The target is the archaeal cell division protein SepF.

Target sequence: MALLKKPFSRSREEIQTVETDQYIDLGQLNFEEENPLGGSGMVKVAEIYRYEDVSSIAKPVYNGNILLVDYSAVQNDSLTLKRITTELKAVARDTNGDVAAIGKNLIVVTPNGIKVDRHKIKGGF

Starting minibinder sequence: SEEDAPLSPEEEAEVERYAQIGLELIEEQGMDFETAEEIAELYIPDPTKAQKARLRRRLRELVAAARQ

Here is the predicted structure of the unmutated complex.
């Protein structure tokens, strides 16, 4: 009869914790994880080779980072790629973000209300 | 039925654009059809069944035309 509040508590508490970490980026104290690059809200780049890689490469998204996934290694394995994109969509949902393809070999996954605008801004020169 | 629901003009233009990207993935990168479809579909946020069906149909048409 004990119930797990996972659907509500886990997701919202994790988002709340991430927001607290972002809030603390104004000089408060969470030295531990984000020190190497001097901040939070990094863009992380990962290469994926098989479905089982998703859980490890997606961890930065739960910590409030944008993830770029290079899927070149599986670009002709539609079954594996579908499993990967399904899981990345779940990660985006868990973190209130988005998932989209960009360029020719990258998938972007965002958290924290960040959405990918599909309209390209065209440069000139 | 729902796959046949009409798209707005903006949605139709987007489907056309993303189907063209799918064709490029197939022809320039050697991606197979199902993989290219999956990647092109990611450009559509929260796609409806109608958008998915139209994208797949349009990509199939583009591939067939490219083989002429």
């Amino acid at each position: 009869m004990a119930l797990l509040k996972k659907p509500f508590s886990r997701s919202r508490e994790e988002i709340q914790t991430v927001e607290t970490d972002q809030y603390i980026d104004l000089g408060q104290l969470n030295f531990e994880e984000e020190n190497p690059l001097g901040g939070s809200g990094m863009v992380k780049v990962a290469e994926i080779y098989r479905y089982e890689d998703v859980s490890s490469i997606a961890k930065p998204v739960y910590n409030g980072n944008i993830l770029l996934v290079d899927y070149s290694a599986v670009q002709n394995d539609s079954l594996t790629l579908k499993r990967i994109t399904t899981e990345l969509k779940a990660v985006a949902r868990d973190t209130n973000g988005d998932v989209a393809a960009i360029g020719k070999n990258l998938i972007v996954v965002t958290p924290n209300g960040i959405k990918v605008d599909r309209h390209k801004i065209k440069g000139g020169f | 039925s729902e796959e046949d629901a009409p798209l707005s003009p903006e949605e139709e233009a987007e489907v056309e654009r993303y189907a063209q990207i799918g064709l490029e993935l197939i022809e320039e990168q050697g991606m197979d059809f199902e993989t290219a479809e999956e990647i092109a579909e990611l450009y559509i946020p929260d796609p409806t069944k109608a958008q998915k069906a139209r994208l797949r149909r349009r990509l199939r048409e583009l591939v067939a035309a490219a083989r002429q």

All structures and binding effects here are predicted rather than measured, and may be mistaken.

## Trial 1: Y43H

The binder's Y43, in helix 2, rests against the target's A101 and hydrogen-bonds through its backbone to target R118. What happens when Y43H puts a smaller, more polar ring there?

Predicted affinity is about the same, so the starting design remains the baseline against which edits are judged. H43 keeps both contacts, adds a hydrogen bond to the A101 backbone and leans on R118. Small gains and losses elsewhere may cancel out.

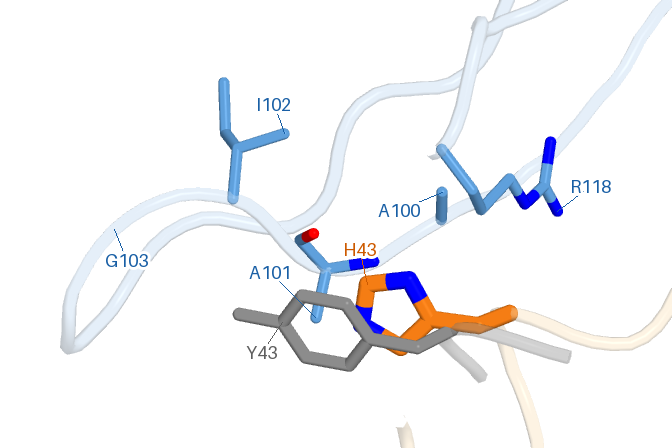
Y43H, with the old side chain in gray, the new one in orange and target residues, including A101 and R118, in blue. In every panel, a dashed line is a polar contact in that particular model; the text counts only contacts that most of the models share.

## Trial 2: M31Y, L42I and P45W

In the binder's loops, M31 touches target Q75 and P45 touches target R118. L42, in helix 2, nestles among the target's T85, A100, A101 and I107. How does the design fare with M31Y, L42I and P45W together?

It comes out far behind in the prediction, and the baseline stays. No reliable bound arrangement emerges. Isoleucine's branching near the backbone may fit the leucine site poorly, or the large rings may intrude, but these effects cannot be separated.

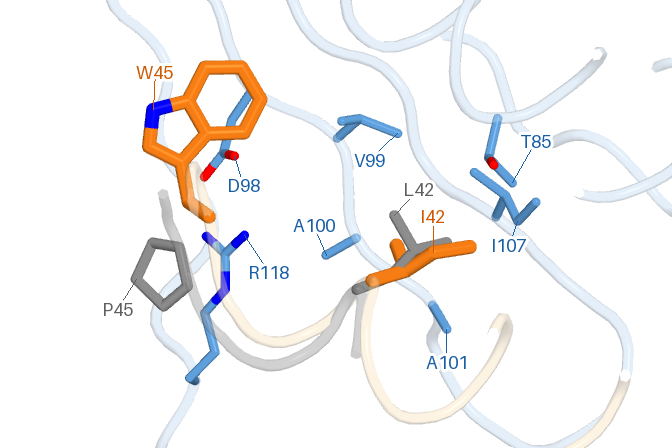
L42I and P45W beside target T85, A100, A101, I107 and R118.

## Trial 3: E24D and L42F

E24D shortens an acid in binder helix 1 that only grazes target K104, while L42F enlarges the leucine lying against target T85, A100, A101 and I107. Does an aromatic ring suit this patch?

Predicted affinity is far lower, and neither edit is kept. The binder cannot be placed on the target with any certainty. Since E24 contributes little contact, crowding by phenylalanine is the likelier cause, though it is not tested alone.

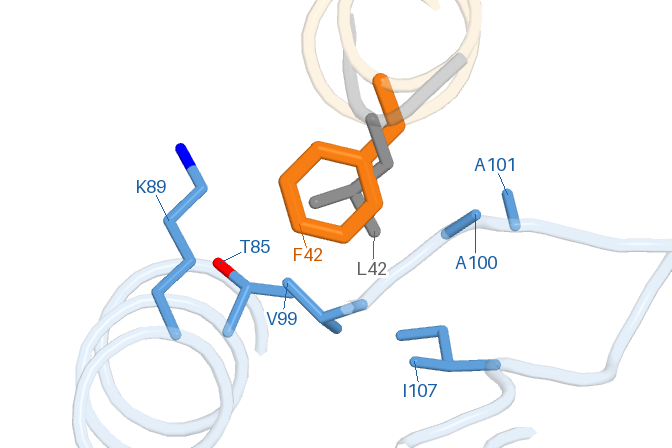
L42F among target T85, K89, V99, A100, A101 and I107.

## Trial 4: P45E

The binder's loop residue P45 lies against the positively charged R118 of the target. What does P45E do by bringing a negative charge to this spot?

The design is inferior by the score, so proline stays. E45 still touches R118, but it also sits near the target's D98. Repulsion between these acids may be the cost in this arrangement, perhaps along with the loss of proline's stiffness.

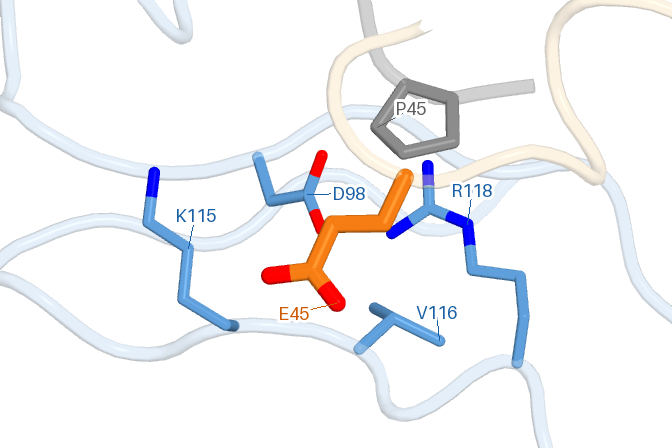
P45E near target D98 and R118.

## Trial 5: I39F and P45Y

Binder I39, in helix 2, makes hydrophobic contact with target Y71 and L81, and binder P45 meets target R118. How do the larger rings of I39F and P45Y affect the design?

It falls far behind the baseline in the prediction and is set aside. With no dependable model of the complex, there are no new contacts to inspect. Either ring could be too bulky for its site.

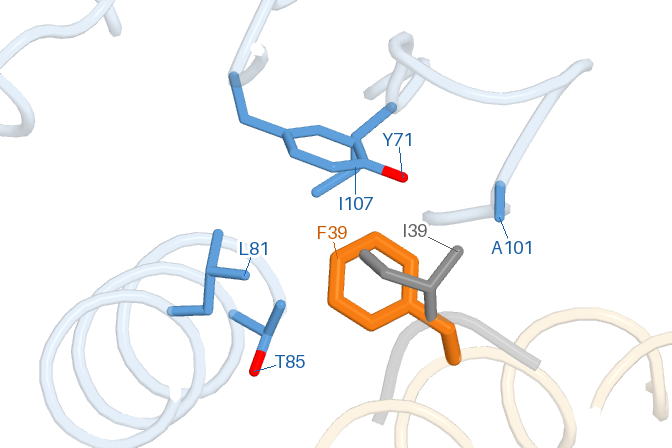
I39F with target Y71, L81, T85, A101 and I107.

## Trial 6: L42F and Y43E

The binder's neighbors L42 and Y43 both press on target A101, and their backbones hydrogen-bond to target R118. What if L42F enlarges one while Y43E turns the other into an acid?

By the score the result is far inferior, and the baseline holds. Again no convincing complex forms. Both designs carrying L42F share this fate, which suggests limited room there, although a charge against nonpolar A101 could also hurt.

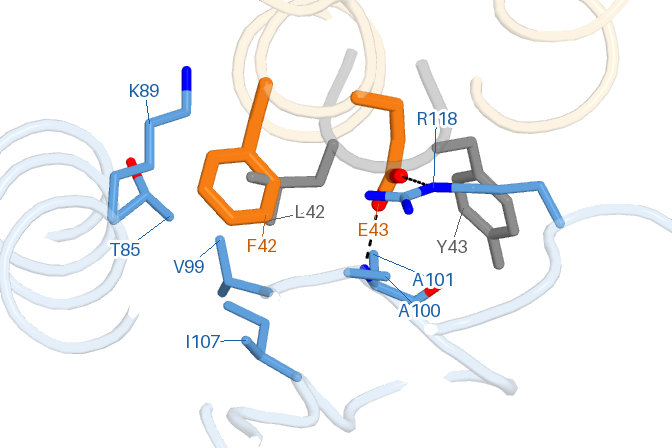
L42F and Y43E facing target T85, A100, A101, I107 and R118.

## Trial 7: I21H, L25K and Y43H

In binder helix 1, I21 has no lasting contact with the target and L25 just brushes target K104. What follows when I21H and L25K make them polar, and Y43H changes the ring over target A101?

The combination comes out ahead in the prediction and becomes the baseline. K25 hydrogen-bonds to the backbone of target G103 and K104, H21 stays unengaged, and H43 retains the tyrosine's contacts. Binder E28 loses its salt bridge to K104. Y43H alone changes little, so lysine's reach toward the target loop is a plausible reason, though the trial does not isolate it.

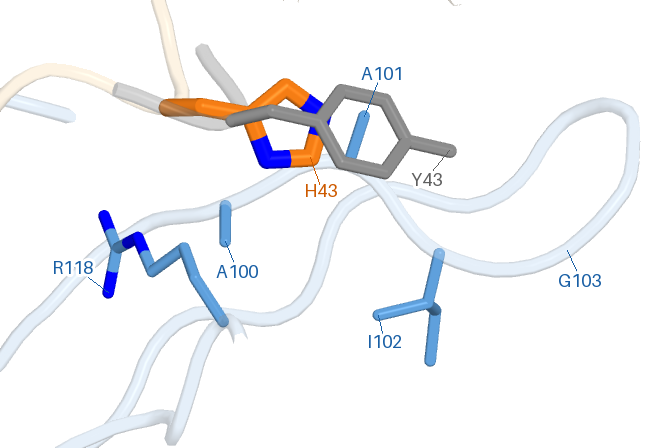
Y43H alongside target A101, I102, G103 and R118.

## Trial 8: Q29E and D46H

Binder Q29, in helix 1, lies against target K104 and hydrogen-bonds to its backbone, while the binder's loop residue D46 forms a salt bridge with target R93. What is the effect of relocating a negative charge through Q29E and D46H?

Predicted affinity is lower, and both edits are dropped. E29 touches K104 without the hydrogen bond, and H46 has no stable partner. Glutamate lacks glutamine's hydrogen-bond donor, which may matter here, but the missing salt bridge could equally explain the result.

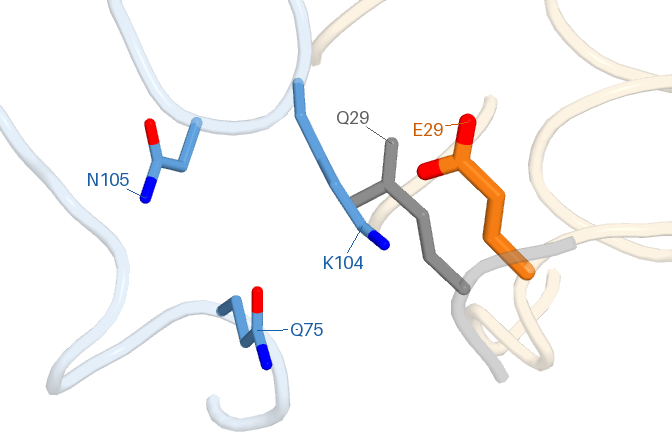
Q29E next to target Q75, K104 and N105.

## Trial 9: Q29H and P45E

Binder Q29 still bonds to the backbone of target K104, and P45 now only skims target R118. How do Q29H and P45E work together on this baseline?

The pair is superior by the score and is carried forward. The binder shifts on the target: H29 lies against target Q75 and hydrogen-bonds to it, and binder K25 gains bonds to target Q75 and N105. E45 rests on R118 and bonds to its backbone, despite the nearby negative charge of target D117. Because P45E alone comes out behind in trial 4, its value seems to depend on the surrounding sequence and how the binder sits.

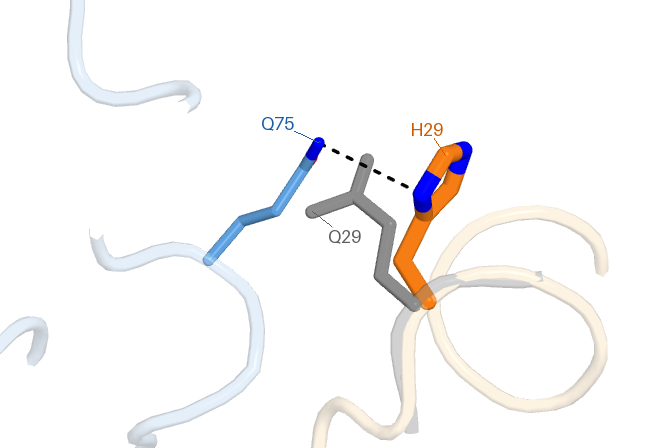
Q29H at target Q75, with the old binder superimposed on the new pose.

## Trial 10: H29F

The binder's H29 both touches target Q75 and hydrogen-bonds to it. H29F keeps a ring but removes its polar atoms, so how much does that bond matter?

The prediction is roughly level, and histidine stays. F29 still lies against Q75 without the bond, suggesting that ring contact does much of the work in this arrangement.

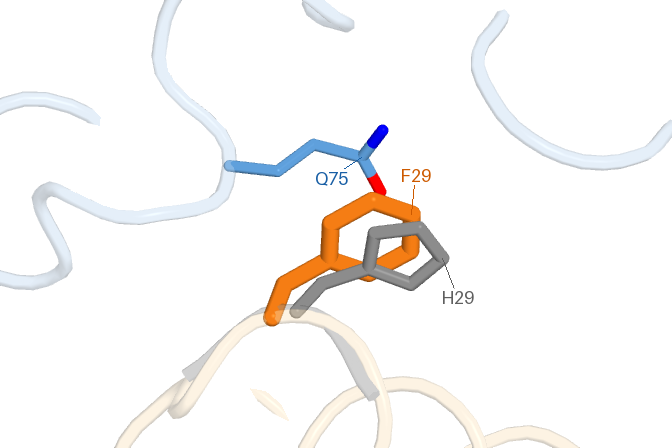
H29F beside target Q75.

## Trial 11: E34G and D46G

Binder E34, in helix 2, forms a salt bridge with target K82, and D46 in the binder's loop now forms one with target K115. What happens when E34G and D46G remove both side chains?

The design comes out behind in the prediction and is not kept. Neither glycine holds a contact, and binder E45 loses its bond to the backbone of target R118. Lost charge pairing is a likely cause, and glycine's flexibility may also loosen the helix and loop.

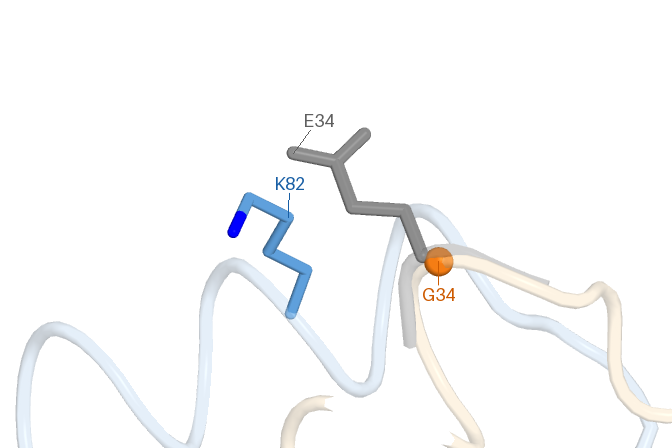
E34G opposite target K82.

## Trial 12: D32K and E45P

The binder's loop residue D32 touches target S78 and hydrogen-bonds to it through its own backbone, while E45 bonds to the backbone of target R118. Where does the design stand once D32K reverses a charge and E45P restores proline?

It is far inferior by the score, leaving the baseline in place. The binder shifts, K32 meets target N76, and P45 makes no persistent contact. Binder K25 and H29 both lose their hydrogen bonds to target Q75. The edits appear to undo much of the arrangement from trial 9, though neither can be blamed alone.

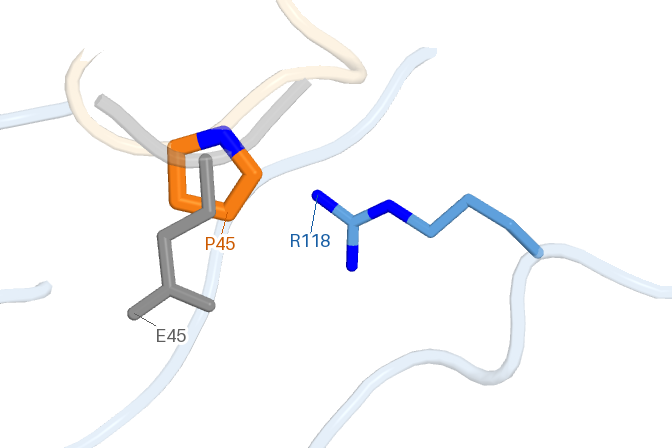
E45P near target R118, with the old binder overlaid on the new pose.

## Trial 13: T35E

Binder T35, in helix 2, sits against S78 and L81 on a target helix that also carries K82. What does a long acidic side chain, T35E, do here?

Predicted affinity hardly moves, and the edit is not adopted. E35 keeps both contacts and touches K82 without forming a salt bridge, while binder E34 loses its bridge to that lysine. The added contact may merely offset this loss.

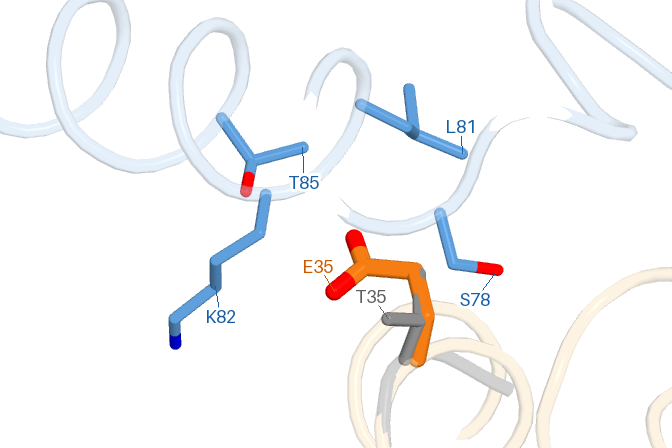
T35E against target S78, L81, K82 and T85.

## Trial 14: T35D

T35D replaces the same binder threonine, against target S78 and L81, with an acid one carbon shorter than glutamate. Does length make a difference?

Predicted affinity is higher, and this design becomes the baseline. D35 preserves both contacts, hydrogen-bonds to S78 and takes over from binder E34 in the salt bridge to target K82. Binder I39 also regains contact with target Y71, as it does with T35E. The shorter side chain probably holds its carboxylate where both polar partners can reach it.

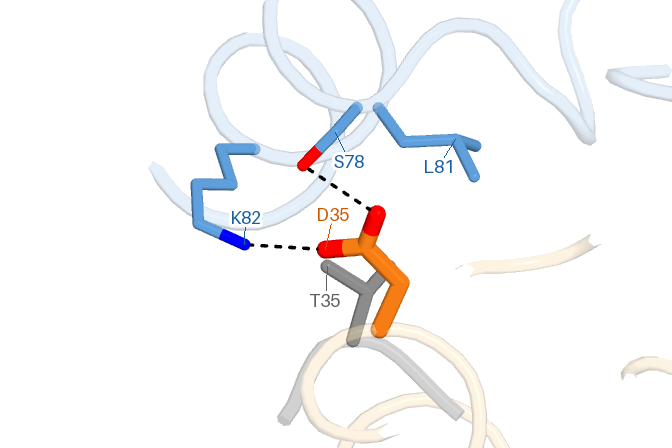
T35D with target S78, L81 and K82.

## Trial 15: E10H

E10, early in binder helix 1, has no regular partner on the target. Does removing its negative charge with E10H matter?

The two designs are about even by the score, so E10 stays. H10 finds no partner either and the interface is unchanged, as might be expected for a position outside it.

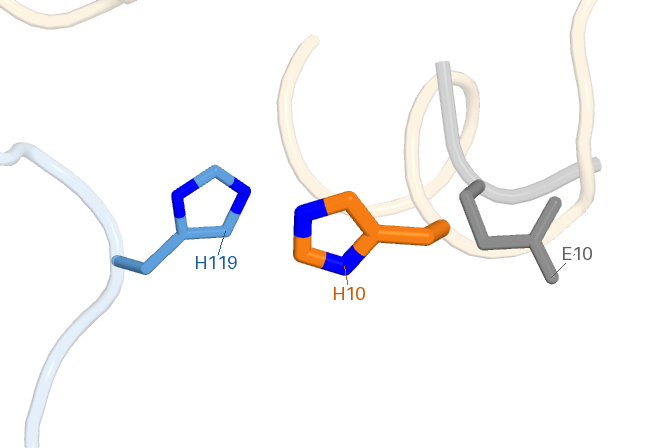
E10H shown with target H119.

## Trial 16: G30L and E45Q

The binder's loop residue G30 scarcely reaches target N76, and E45 bonds to the backbone of target R118 while lying near target D117. What results when G30L adds a side chain and E45Q removes the charge?

This design comes out far behind in the prediction and is discarded. L30 touches target Q75 and makes a backbone-to-backbone bond with N76. Q45 still rests on R118 but loses the hydrogen bond, and binder Y18, K25 and H29 each lose a contact. Those losses, or strain from replacing a flexible glycine, may outweigh any relief from charge repulsion.

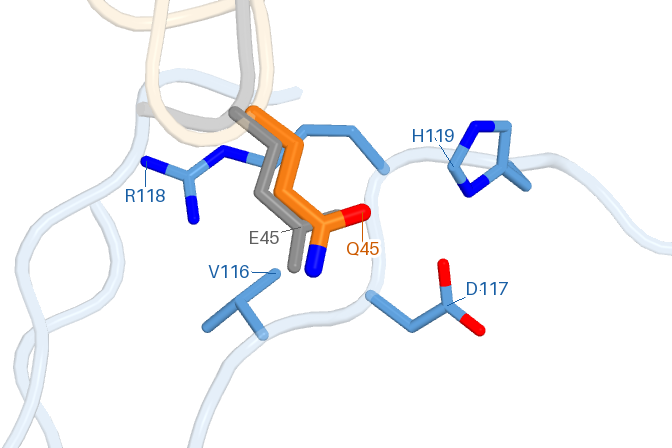
E45Q by target V116, D117, R118 and H119.

## What SepF asks of a binder

The best design is the one from trial 14, which carries I21H, L25K, Q29H, T35D, Y43H and P45E. Its predicted affinity is far higher than the starting design's, and its interface is modelled with confidence.

Final sequence: SEEDAPLSPEEEAEVERYAQHGLEKIEEHGMDFEDAEEIAELHIEDPTKAQKARLRRRLRELVAAARQ

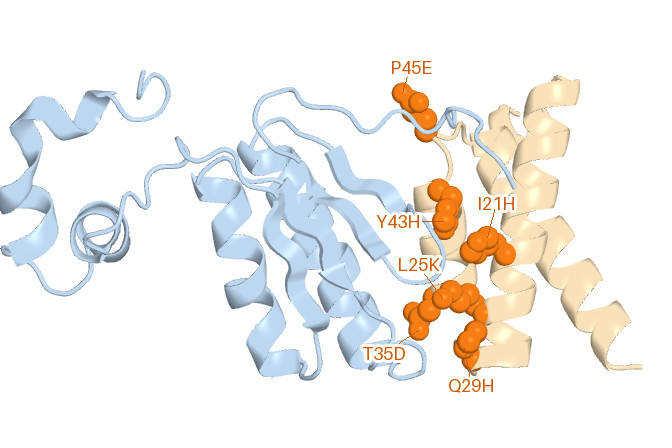
The whole final complex, with the target in pale blue, the binder in pale orange and side chains that differ from the start as orange spheres.

The predictions favor a center of medium-sized hydrophobic side chains: binder L42 on target A100 and A101, I39 on target Y71, and M31 on target Q75 and L81. Beside them, histidine and tyrosine serve about equally at binder position 43.

Around this center, they favor polar groups with suitable reach. The clearest case is aspartate at binder position 35, which engages target S78 and K82 where glutamate brings no gain. Combined edits also support lysine at 25 for target Q75 and the K104 backbone, a ring at 29 against Q75, and, in that setting, glutamate at 45 for the backbone of target R118.

The predictions disfavor designs that put phenylalanine at binder position 39 or 42, swap L42 for isoleucine, strip the acid from position 46, or alter the loop at 30 or 32 while giving up E45. Each of these warnings comes from several edits made together, with the most repeated sign of a large loss pointing toward keeping L42.